Student: The target is the SseB protein N-terminal domain-containing protein from Aerococcus: MLYFMERKGGLLMTKDIEAVIDRYKEEKTGANTLALLQAVQKSQFQVLLAKDQDGARAGEQERLITVKSPDALTYLAVFTPRGLEAVLADLGPLNTKDLAYADLAAMFMDEKDNPQLAGFMINNNTDHIKFTRELIQKIART

The starting minibinder is: MSLEEYVELVVERAKRYAEEDGLEVKGVNVKVRPLDESGSRARVSLILSTDEVVFLFFYEWER

Modelled complex:
Amino acid sequence: MLYFMERKGGLLMTKDIEAVIDRYKEEKTGANTLALLQAVQKSQFQVLLAKDQDGARAGEQERLITVKSPDALTYLAVFTPRGLEAVLADLGPLNTKDLAYADLAAMFMDEKDNPQLAGFMINNNTDHIKFTRELIQKIART
Amino acid sequence: MSLEEYVELVVERAKRYAEEDGLEVKGVNVKVRPLDESGSRARVSLILSTDEVVFLFFYEWER
Repeated sequence: MLYFMERKGGLLMTKDIEAVIDRYKEEKTGANTLALLQAVQKSQFQVLLAKDQDGARAGEQERLITVKSPDALTYLAVFTPRGLEAVLADLGPLNTKDLAYADLAAMFMDEKDNPQLAGFMINNNTDHIKFTRELIQKIART
Repeated sequence: MSLEEYVELVVERAKRYAEEDGLEVKGVNVKVRPLDESGSRARVSLILSTDEVVFLFFYEWER
């Protein structure tokens, strides 16, 4: 009975992640880095979906939107509520999907899965927080 | 440079980015959002489709 009631109290964790990101960007100390890593692991993010509406075929397949970083590698774009609001202001309405960190991490654990992606990037339009495949795998081993 | 000329420039730049990775560009969707009432600044956003991934690019134009 009491077991499932605990989940109701955690609905504001996404606001916590944005404050943690801000603090990390202001000062990249070891403590702030650790807080960022821990907060990301407890967070959900939204990904953008693009439909192939410019093609001749009106396929229902939706494709995940990615970004190329200055390191020449490609990352899955993921967003906090603040980042999503900003990016949709530029792009207009797009479908989104919520993914928890566990769902995102699973995409990068097997080297043959998503080999074109180097990891995910949080708020590529503002914060550029990268979670590389190597980092994700390291987190999973600890 | 005019906004139209800038859009053409950044579209070509984005296509080259994808082609340098060996990807085939399938299409591009361009969104232009004014950033002021005078029309002197605009956000240019691209959704660039390739054979493997879909890229998102952001640029800002200013007269």

Tutor: Every structure and every effect on binding here comes from computation, not experiment.

Student: Would you keep or drop the binder with p.Tyr17Trp?

Tutor: Either way; predicted binding doesn't shift. Both rings, on the binder's first helix, rest against target Lys68, and the larger finds no new partner. The starting design remains the running best.

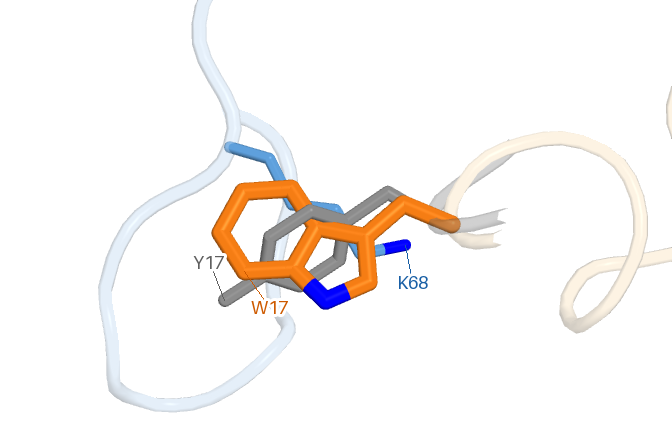
p.Tyr17Trp beside Lys68, with the old side chain gray, the new one orange and target residues blue. Each close-up shows one of several predicted models, with close polar atoms joined by dashes; the text counts only contacts that most of the models share.

Student: Is p.Val53Leu a gain, a loss or neutral?

Tutor: A large predicted gain. On the binder's third strand, valine only grazes target Arg63, Thr66 and Gln116. Leucine's extra reach probably lets it settle against Gln116, and binder Lys31 also picks up target Leu91. This becomes the running best.

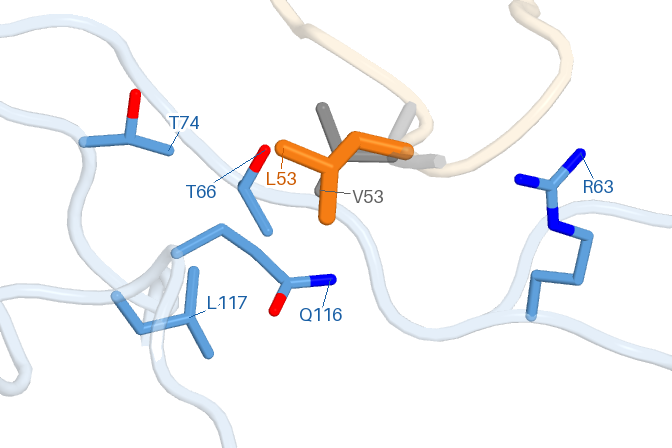
p.Val53Leu among target Arg63, Thr66 and Gln116.

Student: Does p.Ser49Ile raise affinity?

Tutor: No, predicted affinity is unchanged. Serine, on the second strand, has no lasting target contact. Isoleucine reaches target Gln53, apparently to little effect, so serine stays.

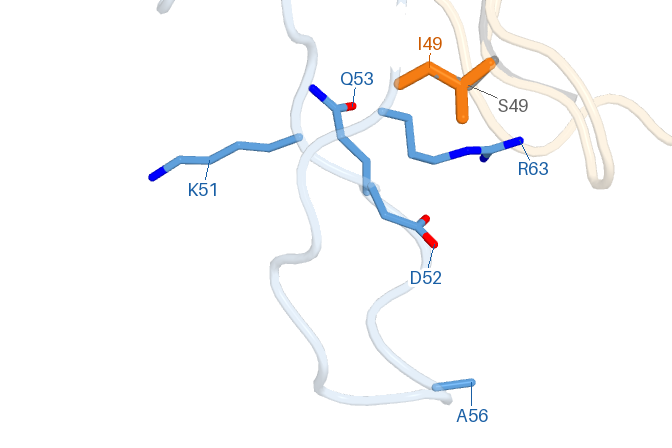
p.Ser49Ile near target Lys51, Asp52 and Gln53.

Student: With p.Lys26Arg and p.Ser49Phe, is binding tightened or loosened?

Tutor: Tightened, by the look of the model. Phenylalanine lays its broad ring against the target loop of Ala50, Lys51 and Asp52. Position 26, on the first strand, merely goes from brushing target Asp54 to brushing Asp52. The ring seems the likelier cause, but the two aren't separated, and both join the running best.

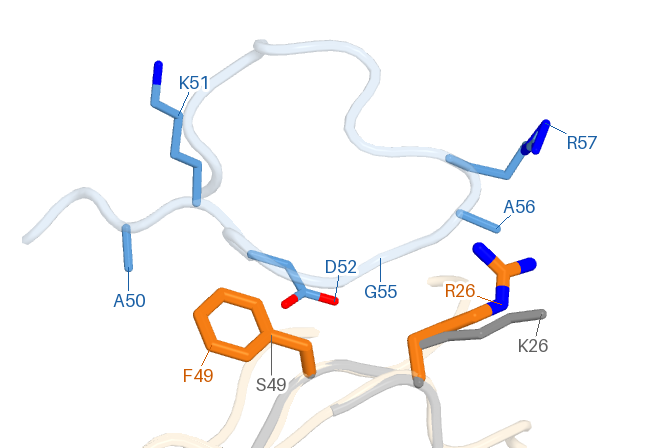
p.Ser49Phe and p.Lys26Arg by target Ala50, Lys51 and Asp52.

Student: Weaker or stronger with p.Glu52Lys?

Tutor: Neither, as predicted. This binder loop residue hydrogen-bonds to target Arg63 through its backbone, which may be why reversing the charge is tolerated. Glutamate stays.

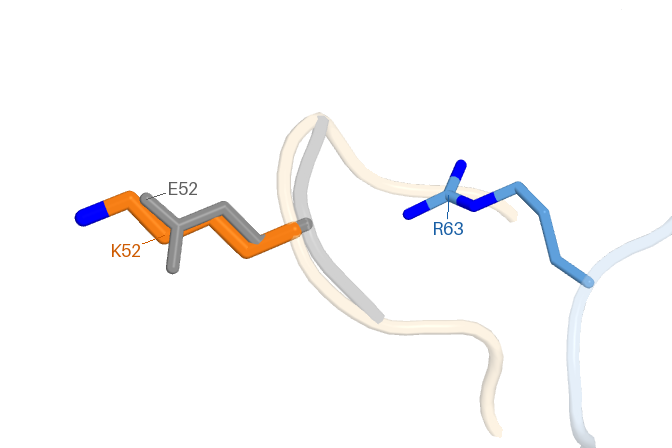
p.Glu52Lys next to target Arg63.

Student: Would you keep or drop p.Tyr17Glu with p.Gly27Ser?

Tutor: Keep them; predicted binding improves. On the first strand, glycine scarcely meets target Asp52, whereas serine, with its hydroxyl, hydrogen-bonds to it. Glu17 lies against target Lys68 as tyrosine did. Opposite charges could help there, though no salt bridge appears. Either replacement may be responsible, and the running best takes both.

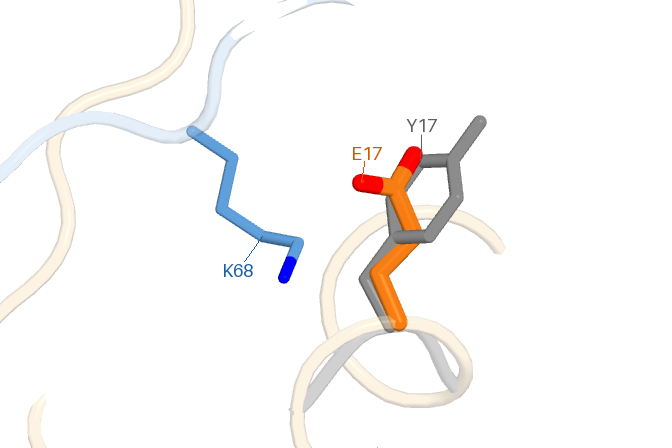
p.Tyr17Glu against target Lys68.

Student: How would you label p.Asn29Glu: gain, loss or neutral?

Tutor: Neutral in the prediction. Asparagine, on the first strand, has no steady partner, and glutamate only skims target Lys51 and Gln53. It isn't carried forward.

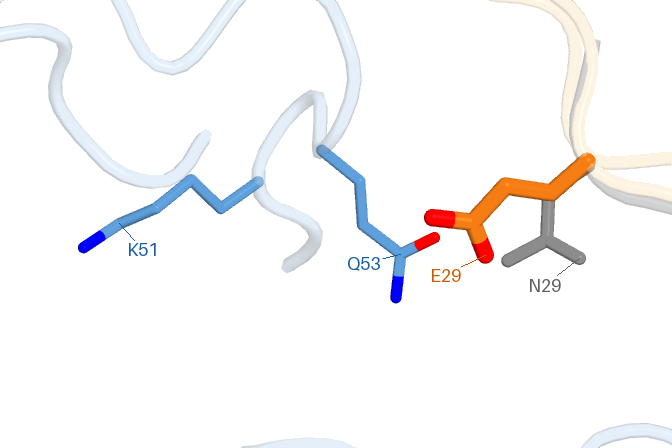
p.Asn29Glu near target Lys51 and Gln53.

Student: Do p.Arg33Trp and p.Val54Glu raise affinity?

Tutor: No, they sharply reduce predicted affinity. On the first strand, tryptophan touches target Asp90 and hydrogen-bonds to its backbone, but loses arginine's salt bridge. On the third, Glu54 retains valine's hydrogen bonds with target Thr66, adds contact with Ile65 and forms a salt bridge with Arg63. Losing the Asp90 pairing may be costly, as may putting a charge beside greasy Ile65. Both are dropped.

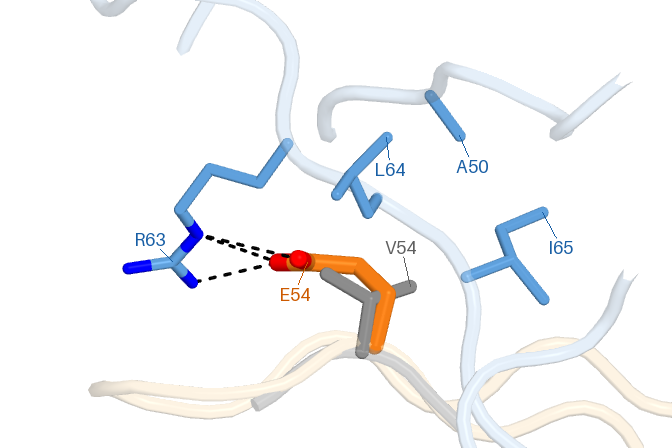
p.Val54Glu among target Ala50, Arg63 and Ile65.

Student: Do p.Phe49Ser and p.Leu53Ile tighten or loosen binding?

Tutor: They loosen it, going by the model. Serine gives up the ring's contacts with target Ala50, Lys51 and Asp52, and binder Ser27 loses its bond to Asp52. Isoleucine still meets target Gln116 and adds Thr66, so I suspect the missing ring. Neither is kept.

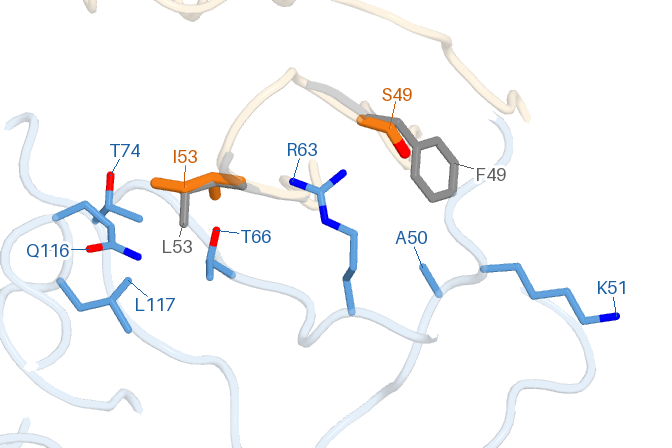
p.Leu53Ile and p.Phe49Ser with target Ala50, Lys51, Thr66 and Gln116.

Student: Weaker or stronger with p.Phe49Leu and p.Glu52Leu?

Tutor: Predicted weaker. Leu49 hardly reaches the loop that phenylalanine covers, and the Ser27 bond vanishes again, hinting that the ring supports it. In the running best, Glu52 hydrogen-bonds to target Gln116; leucine offers only a backbone bond to Arg63. Binder Arg26 also comes near that like-charged arginine. Any of these could contribute, and the pair is discarded.

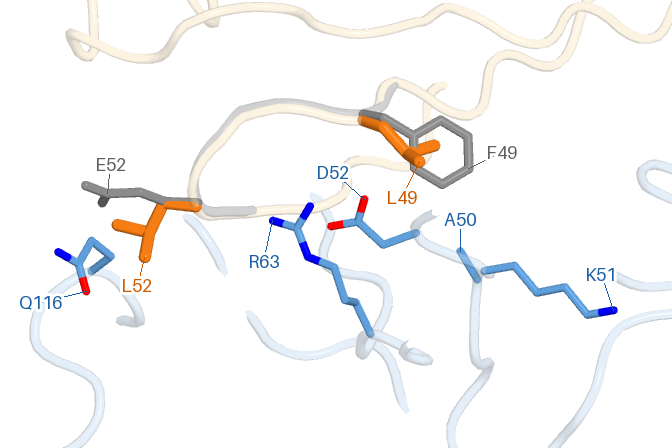
p.Phe49Leu and p.Glu52Leu with target Lys51, Asp52, Arg63 and Gln116.

Student: Keep or drop p.Glu17Trp with p.Lys31Val?

Tutor: Drop them; predicted binding suffers. Position 17 still touches target Lys68, and position 31, on the first strand, still touches Leu91, so the contacts don't explain it. Removing a negative charge near Lys68 or a positive one near target Asp90 might matter.

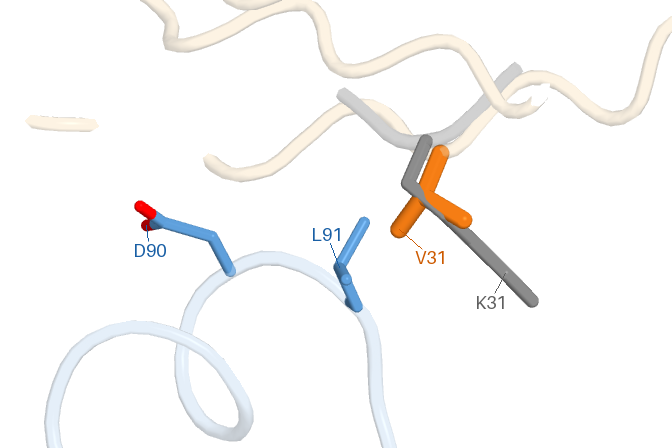
p.Lys31Val beside target Asp90 and Leu91.

Student: Gain, loss or neutral for p.Arg26Lys with p.Val54Ala?

Tutor: A predicted loss. Lys26 gives up a faint contact with target Asp52. Alanine preserves the hydrogen bonds with Thr66 but touches Ile65 instead of Arg63. Its smaller side chain may fill the site less well, though Lys26 could share the blame. The running best stands.

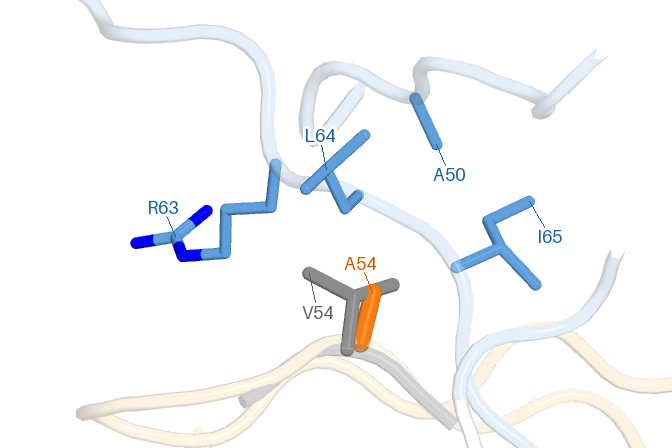
p.Val54Ala among target Ala50, Arg63 and Ile65.

Student: Does affinity rise with p.Arg33Lys and p.Ser45Lys?

Tutor: No, it is predicted to fall steeply. Lys33 keeps the salt bridge with target Asp90. On the second strand, Lys45 adds another and presses against Asp90 and Leu91, which serine only brushes. Meanwhile binder Leu56 loses target Val67. Perhaps Lys45 crowds the interface, or lysine cannot match arginine's forked, hydrogen-bonding tip. Both are dropped.

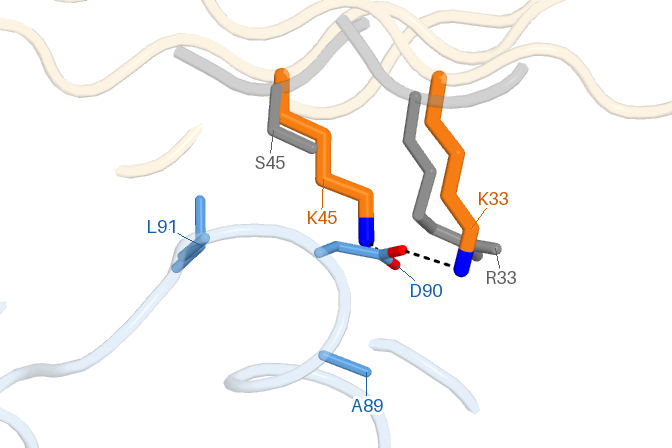
p.Ser45Lys and p.Arg33Lys by target Ala89, Asp90 and Leu91.

Student: Is binding tightened or loosened by p.Asp51Asn?

Tutor: Seemingly neither, in the model. Both residues, in the binder's loop, make only glancing contact with target Arg63, so the charge appears to count for little. Aspartate stays.

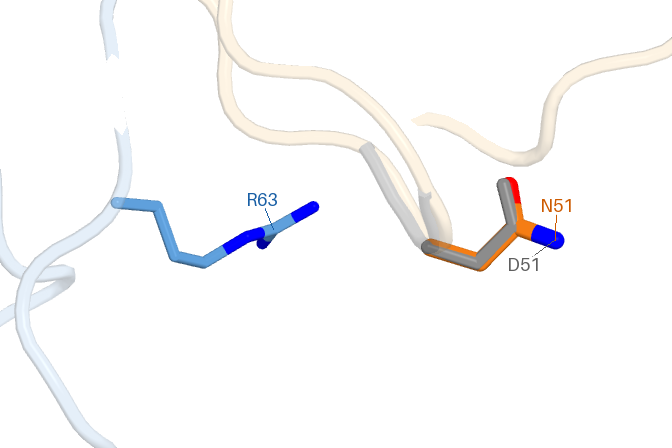
p.Asp51Asn near target Arg63.

Student: Weaker or stronger with p.Asp51Glu?

Tutor: Neither is predicted. The glancing contact becomes a backbone hydrogen bond to target Arg63, but the longer acid forms no salt bridge. The running best is unchanged.

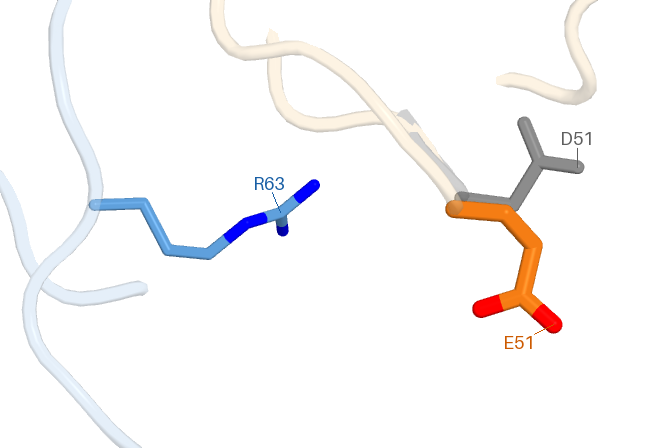
p.Asp51Glu near target Arg63.

Student: Would you keep or drop p.Leu53Met with p.Leu56Tyr?

Tutor: Either way; predicted binding holds level. Methionine adds target Thr66 and Thr74 to Gln116. Further along that strand, tyrosine keeps the backbone bond with Thr66, loses Ile65, reaches Val87, Asn124 and Asn125, and hydrogen-bonds to Asp90. But binder Phe58 loses Val87 and Asp90, so one ring may simply displace the other. Both leucines stay.

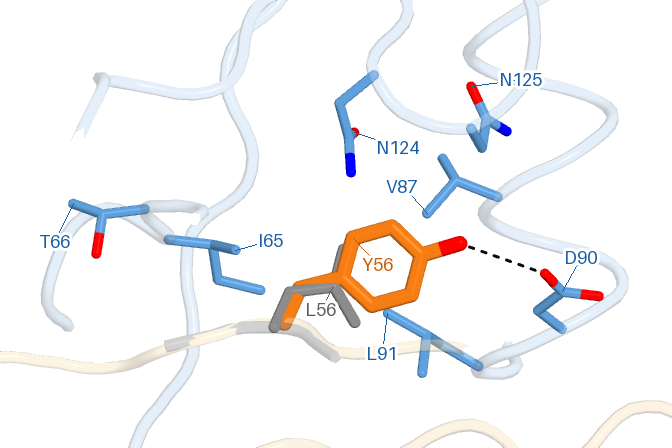
p.Leu56Tyr among target Ile65, Val87, Asp90 and Asn125.

Student: Which design is best overall?

Tutor: The one carrying p.Tyr17Glu, p.Lys26Arg, p.Gly27Ser, p.Ser49Phe and p.Val53Leu, predicted to bind far better than the start, with a confidently modelled interface: MSLEEYVELVVERAKREAEEDGLEVRSVNVKVRPLDESGSRARVSLILFTDELVFLFFYEWER

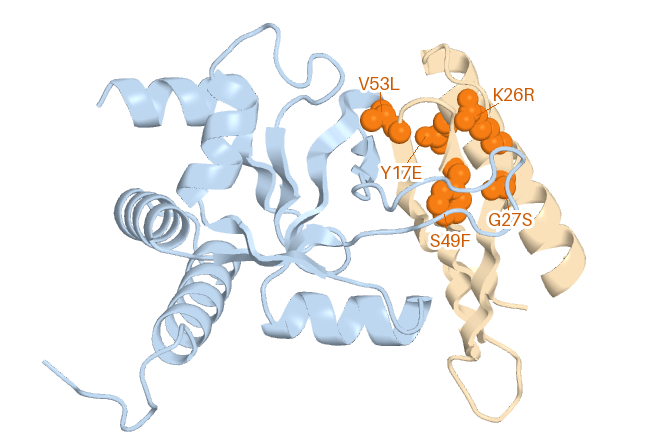
The final complex, with the target pale blue, the binder pale orange and the changed side chains as orange spheres.

Student: What does this target want from a binder?

Tutor: The predictions favor a strand whose backbone pairs with target Thr66 through binder positions 54 and 56, lined with hydrophobic side chains. Leu53 against target Gln116 is the clearest single gain. Val54 meets target Arg63, Phe55 meets Lys68 and Thr74, Leu56 meets Ile65, Val67 and Leu91, and Phe58 meets Val87, Asp90 and Asn125.

Around that strand, they favor an aromatic ring at binder 49 over the target's Ala50–Asp52 loop, with Ser27 bonding to Asp52. Binder Glu17 and Asp21 complement target Lys68, Arg33 and Arg43 pair with Asp90, and Lys31 and Ile47 cover Leu91.

They argue against shrinking Phe49, replacing Arg33 or Val54, or putting lysine at 45, though each warning comes from paired replacements. The tested polar swaps at 29, 51 and 52 change little, and extra contacts or salt bridges alone don't ensure better predicted binding.